# Mutating a nanobody against a HEPN domain-containing protein

The target is a HEPN domain-containing protein from the TACK group: MIDPYRRGWALRYLREAKAELEAARKMPYMAPSLILEAIRKARNAIYYSLGEPAFIENVVRENIEKPQAGNDPILKCLVEIEEMLQQLAQLEEVNEEKAMKQADSLIQLASEIVEAVIGEKVEE

The starting nanobody, numbered sequentially along its chain, is: QVQLVESGGGLVQAGGSLRLSCAASGSIRVLTDMGWYRQAPGKERELVAAINPLGRAKYADSVKGRFTISRDNAKNTVYLQMNSLKPEDTAVYYCNFEELRFGSSSGEPDEYWGKGTPVTVSS

The predicted pose of the binder on its target:
Amino acid sequence: MIDPYRRGWALRYLREAKAELEAARKMPYMAPSLILEAIRKARNAIYYSLGEPAFIENVVRENIEKPQAGNDPILKCLVEIEEMLQQLAQLEEVNEEKAMKQADSLIQLASEIVEAVIGEKVEE
Amino acid sequence: QVQLVESGGGLVQAGGSLRLSCAASGSIRVLTDMGWYRQAPGKERELVAAINPLGRAKYADSVKGRFTISRDNAKNTVYLQMNSLKPEDTAVYYCNFEELRFGSSSGEPDEYWGKGTPVTVSS
């Protein structure tokens, strides 16, 4: 069973990520910043669901620096999310429709991971 | 460079079954949505089924309960099991892979499409 503190933060990050993406849909001039933050919070939800965030971040960093032929699909997803965040932060102009679609997909995926780990459906 | 190779189409009687396969040649990211679309003559291409990296599927209403999408991540392959086929299912079926990433300005998201495999369901 996940520690209640980490469970609480994981659920909070998912809720905030969803809310920020909805805000981005309503406020186009703020959308690039809100989308980036939504993706970061979805990633953070996954971190908190899996363990201590600093420890999980170190595991991801090590796998980026020294890639392994591992079969852990969640770790590979986290590595790819970090690559997406780096790419998005470096872009001067963002295709908002693509970014919204991809952020929505990532938040849905993060919800599924958190639900699987905590053993219950994520609510609003 | 990724190429998608579809197989499993053909002619089948109404009520029959077919299994479509689509394999990617080359490396694809784990964060990849896979799916099947179809296009009947004179109609727009429509989504049939999609499956995310964790295996969660979604279906068009017209195929729910009859079609099943699945994926094999080790083989970079997506499948479509089509049961209880109807003449209305006659179309060219296309597989689609969409990698979730932000790249340079050279095309994003990176989508890959198969060339299509014809399915004909006779009455």

All structures and binding effects here are computed rather than measured, and may be mistaken.

## Step 1: V30F and E98F

Q: The binder's V30, in CDR1, touches target K76, and its E98, in CDR3, forms a salt bridge with target K101. Which is predicted to bind more tightly, the V30F/E98F variant or the starting design?

A: The variant, which becomes the current lead. F30 spreads across target P73, K76 and C77, while F98 lies against target K101 and Q102. The rings probably bury more surface, though neither mutation can be credited alone.

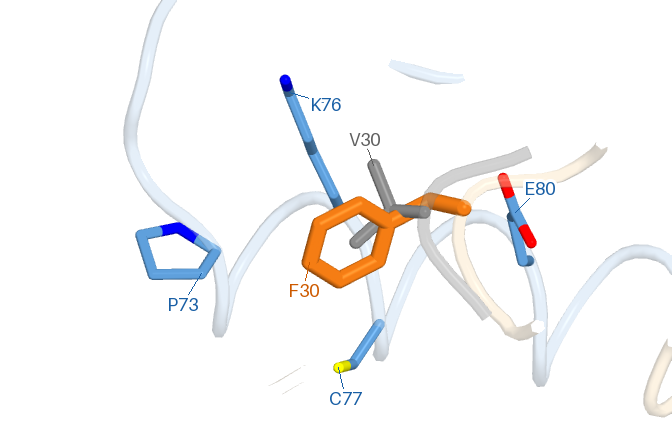
V30F, with the old side chain gray, the new one orange, and target P73, K76, C77 and E80 blue. The close-ups each come from a single predicted structure, whose polar contacts are dashed; only those that persist from model to model count as bonds in the text.

## Step 2: L100F and R101E

Q: In CDR3, L100 rests on target Q102 and S105, and the backbone of R101 hydrogen-bonds to that glutamine. Do L100F and R101E make the binder stickier?

A: No, it is predicted to be less sticky, and both are dropped. F100 reaches target M84, S105 and L106, and E101 keeps the backbone bond. Extra bulk or the reversed charge could be responsible.

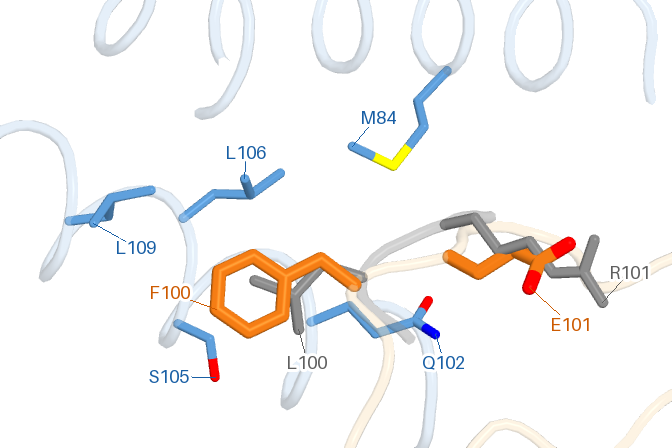
L100F and R101E beside target M84, Q102, S105 and L106.

## Step 3: L31Y

Q: L31, in CDR1, sits against target C77 and E80. Does L31Y improve binding?

A: No, predicted binding is far worse, so leucine stays. The variant cannot be placed reliably on the target, leaving its contacts unknown. Tyrosine may be too large or polar here.

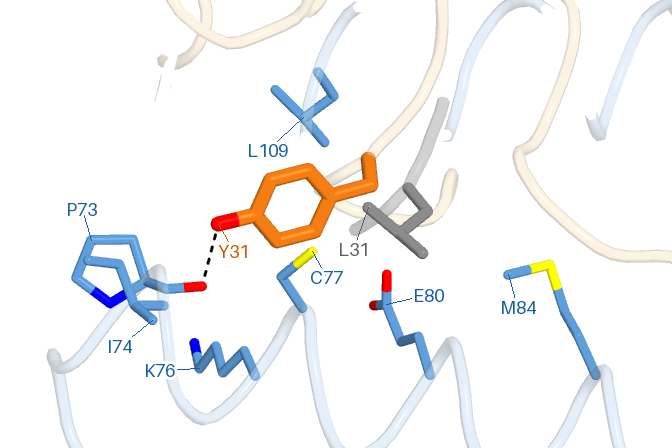
L31Y among target residues including C77, E80, M84 and L109.

## Step 4: R101G, S104L and S106E

Q: In CDR3, R101 bonds to target Q102 through its backbone, while the binder's S104 and S106 make no lasting contact. Might R101G, S104L and S106E be expected to impair binding?

A: No, predicted binding improves, and all three join the current lead. L104 meets target M84, Q87 and L88, whereas G101 only grazes target Q102 and E106 finds no stable partner. Leucine suits that largely hydrophobic patch, and glycine may help the loop adjust, but their effects are not separated.

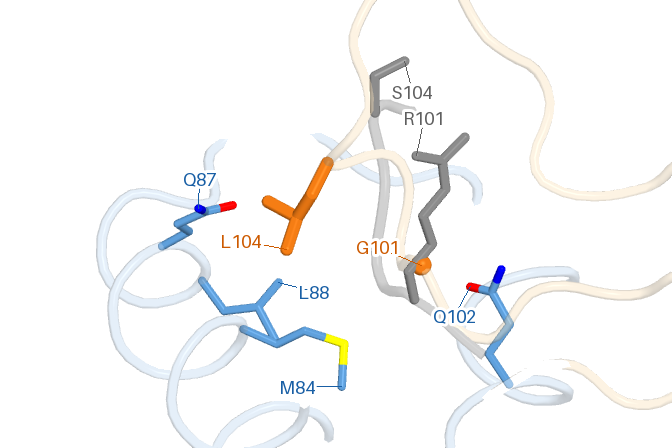
S104L and R101G near target M84, Q87, L88 and Q102, with the old binder overlaid on the new pose.

## Step 5: F102L

Q: The binder's F102, in CDR3, nestles among target I35, I39, M84, L88, A99, Q102 and A103. Does F102L weaken or strengthen the association?

A: Neither, in the prediction, so the lead stands. L102 keeps only a backbone bond to target Q102, while binder R29 regains contacts with target E80 and E83. The ring seems less essential than its many neighbours suggest.

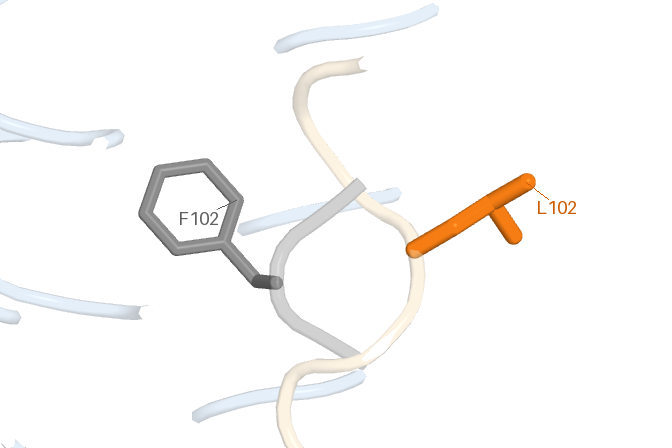
F102L, with the old binder overlaid on the new pose.

## Step 6: F30H, N52D and L100I

Q: The binder's F30 covers target P73, K76 and C77, its N52 in CDR2 hydrogen-bonds to target E112, and its L100 touches target Q102, S105 and L106. Is the effect of F30H, N52D and L100I on affinity positive, negative or null?

A: The predicted effect is strongly negative, and none is kept. H30 retains the ring's neighbours, but I100 touches only target S105, and D52 brings a negative charge close to target E112. Repulsion and poorer packing may both contribute.

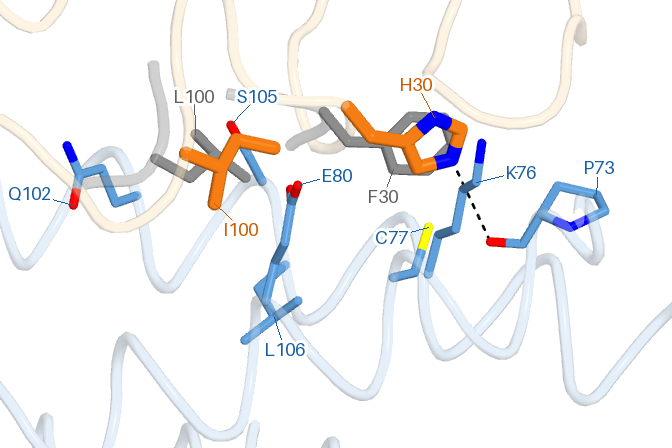
F30H and L100I with target P73, K76, C77, Q102, S105 and L106.

## Step 7: N52D, F102I and D110L

Q: The binder's N52 bonds to target E112, its F102 fills a mostly hydrophobic site, and its D110, in CDR3, bonds to target Q102. Which should bind more tightly, the N52D/F102I/D110L variant or the current lead?

A: The prediction favors the lead. D52 just brushes target L109, I102 keeps only its backbone bond, and L110 leans on target K98. Losing the hydrogen bonds from binder positions 52 and 110 is a plausible cause.

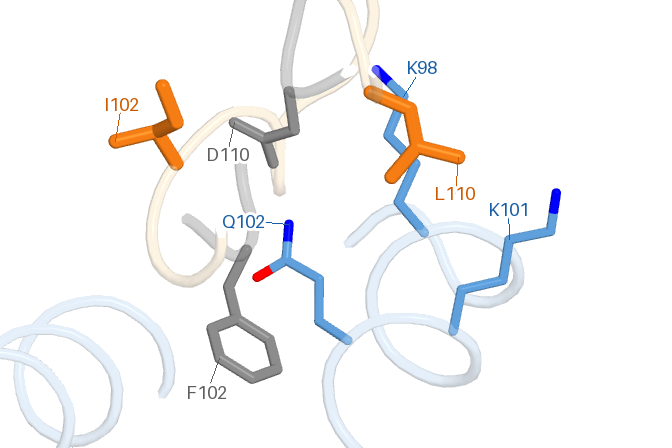
F102I and D110L with target K98, K101 and Q102, the old binder overlaid on the new pose.

## Step 8: E99Q

Q: E99, in CDR3, hydrogen-bonds to target Q102 through its backbone. Does E99Q make the binder stickier?

A: No, it is modelled as about equally sticky, and E99 remains. Q99 scarcely reaches target Q102. The charge here appears to matter little.

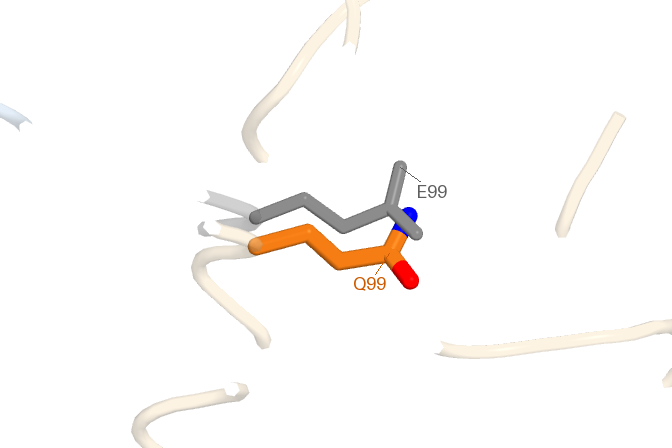
A close-up of E99Q.

## Step 9: N52W and F102Y

Q: Binder N52 bonds to target E112, and binder F102 is tucked among target residues including M84 and L88. Do N52W and F102Y improve binding?

A: No, computed binding is worse, and both are discarded. W52 trades its partner for target S105 and Q108, while Y102 retains only the backbone bond. Since F102L sheds the same packing at no predicted cost, suspicion falls on the tryptophan, though tyrosine may also contribute.

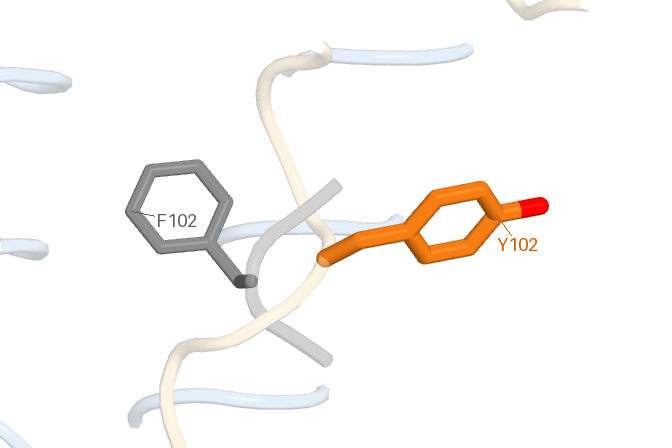
F102Y, with the old binder overlaid on the new pose.

## Step 10: F102T

Q: Binder F102 still lies among target I35, I39, M84, L88 and their neighbours. Might F102T be expected to bind more poorly?

A: No, it is expected to bind better, and it becomes the current lead. T102 keeps the backbone bond to target Q102, binder G101 gains one to target Q87, and binder R29 engages target E80 more closely. A small polar residue may let the loop settle more favorably, though the contacts only partly explain the gain.

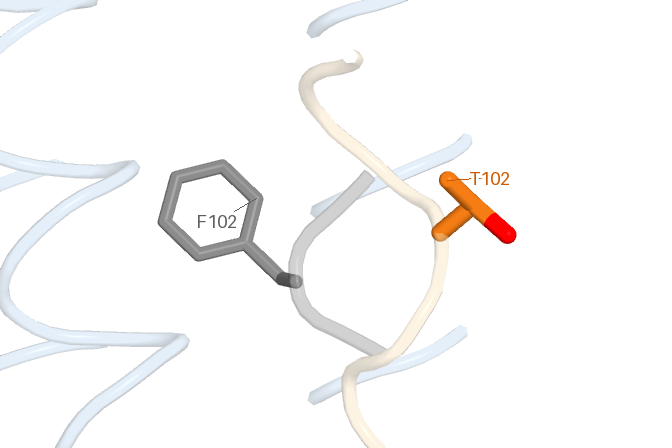
F102T, with the old binder overlaid on the new pose.

## Step 11: L54F

Q: L54, in CDR2, contacts target P73, C77, L109 and I113. Does L54F weaken or strengthen the association?

A: It is predicted to do neither, so leucine stays. F54 keeps those neighbours and adds target I74. This patch apparently accepts either hydrophobic side chain without rewarding size.

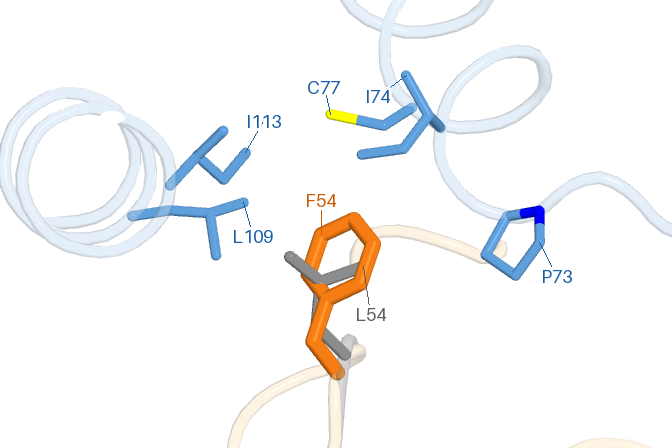
L54F against target P73, I74, C77, L109 and I113.

## Step 12: L54E

Q: With binder L54 still on that hydrophobic patch, is the effect of L54E on affinity positive, negative or null?

A: Sharply negative in the prediction, and the lead is unchanged. E54 only skims target L109 and I113, and binder D33 loses its hydrogen bond to target S105. A carboxylate probably gains too little here to offset giving up water.

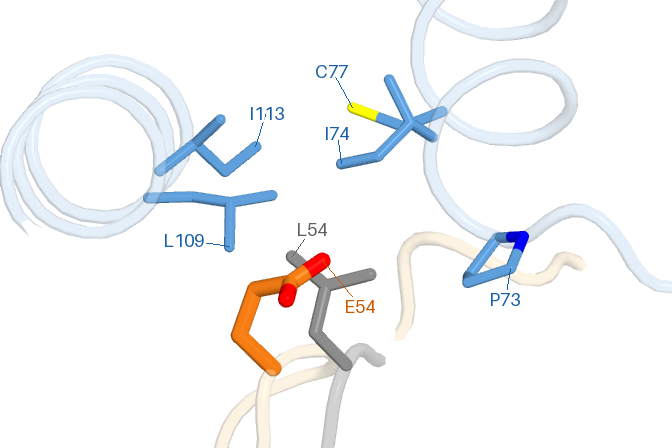
L54E with target P73, I74, C77, L109 and I113.

## Step 13: F98L and T102S

Q: The binder's F98 rests on target K101 and Q102, and its T102 makes a backbone bond to the latter. Which should bind more tightly, the F98L/T102S variant or the current lead?

A: Neither; the predictions look equivalent, and the lead stands. L98 still touches target K101, and S102 keeps the backbone bond. The smaller pair seems to preserve what matters.

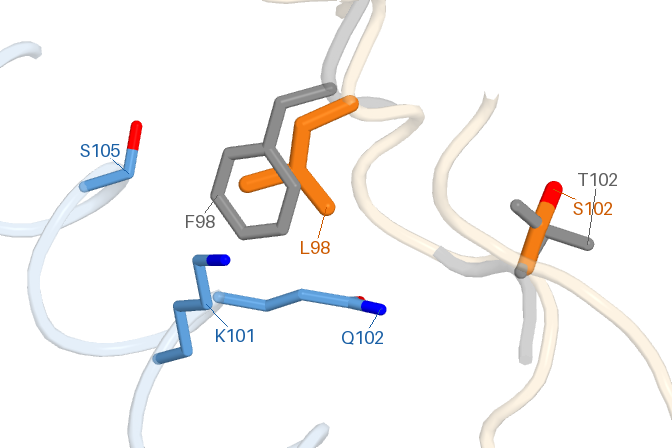
F98L and T102S near target K101, Q102 and S105.

## Step 14: P109Q

Q: P109, in CDR3, only grazes target K98. Does P109Q make the binder stickier?

A: No, predicted binding is about the same, so proline stays. Q109 meets that lysine just as lightly, suggesting a peripheral position.

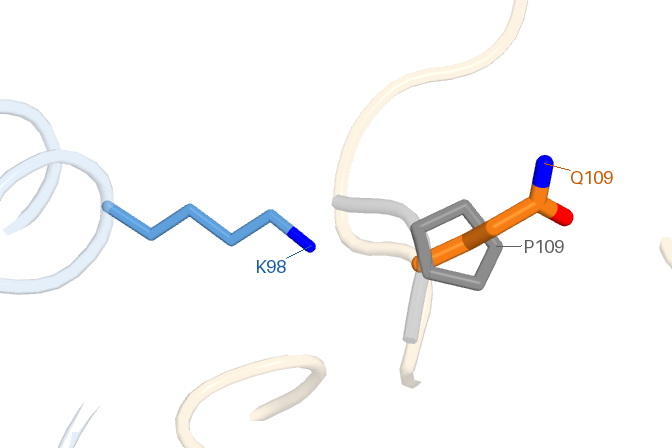
P109Q beside target K98.

## Step 15: D33L and L100P

Q: The binder's D33, in CDR1, hydrogen-bonds to target S105, and its L100 touches target Q102, S105 and L106. Do D33L and L100P improve binding?

A: No, computed binding stays similar, and neither is adopted. L33 has no consistent partner, P100 still meets target Q102 and L106, and binder L31 now reaches target L106. New contacts may offset the lost bond.

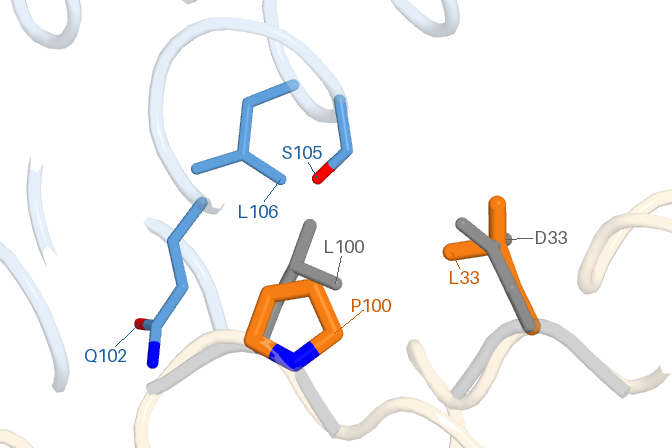
L100P and D33L with target Q102, S105 and L106.

## Step 16: L31Y, G103V and E108S

Q: Binder L31 touches target C77 and E80. In CDR3, G103 brushes target N95 and K98, and the backbone of E108 bonds to that lysine. Might L31Y, G103V and E108S impair binding?

A: Yes, far poorer binding is expected, and all are dropped. Y31 adds contacts with target I81, S105, L106 and L109, V103 grazes target Q87, and S108 keeps its bond. These contacts do not explain the decline, but step 3 points to the tyrosine.

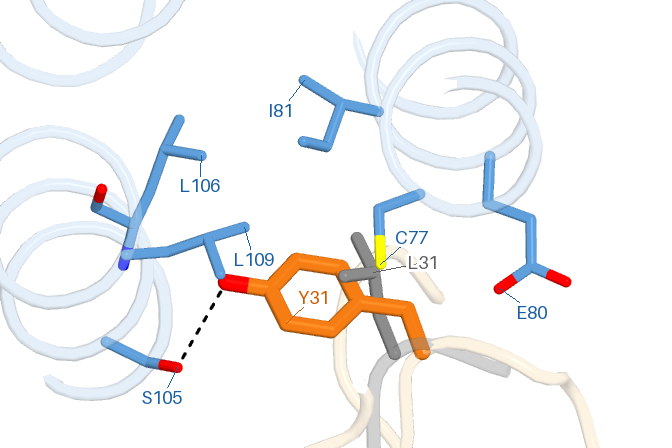
L31Y among target C77, E80, I81, S105, L106 and L109.

## Step 17: R56K and G103E

Q: R56, in CDR2, lightly touches target E112, and binder G103 skims target N95 and K98. Do R56K and G103E weaken or strengthen the association?

A: They are predicted to weaken it, so the lead holds. K56 lies against target E112, and the backbone of E103 bonds to target K98. However, binder G101 and T102 lose backbone bonds to target Q87 and Q102 respectively, hinting that replacing glycine disturbs the loop.

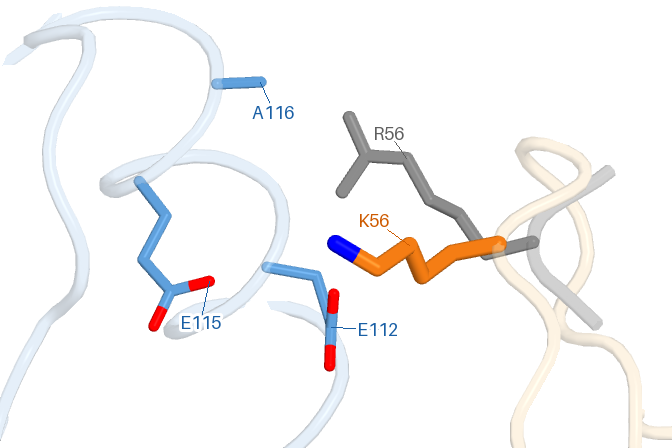
R56K near target E112, E115 and A116.

## Step 18: E99D, G101L and T102G

Q: Binder E99 grazes target Q102. The backbones of binder G101 and T102 bond to it, and G101 also bonds to target Q87. Is the effect of E99D, G101L and T102G on affinity positive, negative or null?

A: The computed effect is strongly negative, and none is retained. D99 and G102 keep their predecessors' contacts, but L101 swaps its bonds for packing against target E80, M84 and L106. Binder R29 loses its salt bridge to target E80, so the leucine may be crowding the interface.

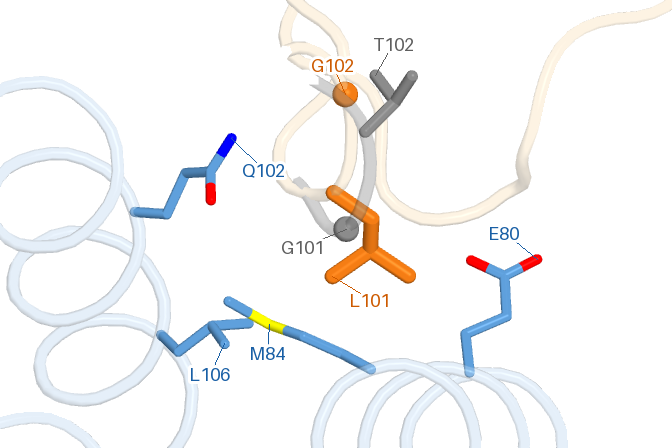
G101L and T102G with target E80, M84, Q102 and L106.

## The resulting design

The best design carries V30F, E98F, R101G, F102T, S104L and S106E, and is predicted to bind far better than the start: QVQLVESGGGLVQAGGSLRLSCAASGSIRFLTDMGWYRQAPGKERELVAAINPLGRAKYADSVKGRFTISRDNAKNTVYLQMNSLKPEDTAVYYCNFFELGTGLSEGEPDEYWGKGTPVTVSS

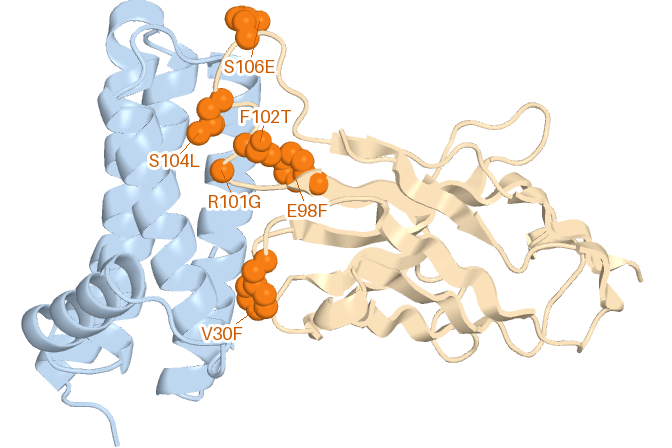
The final complex, with the target pale blue, the binder pale orange, and side chains that differ from the start as orange spheres.

## What this target wants

The predictions favor hydrophobic side chains against the target's helices. Binder F30, L31 and L54 surround target C77, binder F98 and L100 flank target Q102, and binder L104 covers target Q87, L88 and A99. Polar contacts complete the interface, pairing binder R29 with target E80 and binder N52 with target E112.

Within CDR3, they favor glycine at 101 and a small polar residue at 102, whose backbones bond to the target. Binder positions 99 and 109 tolerate glutamine, and 54 tolerates phenylalanine.

The clearest changes to avoid are tyrosine at binder position 31 and a negative charge at 54. Replacing the binder's N52, G101 or G103 also looks unfavorable, though that evidence comes only from combined mutations.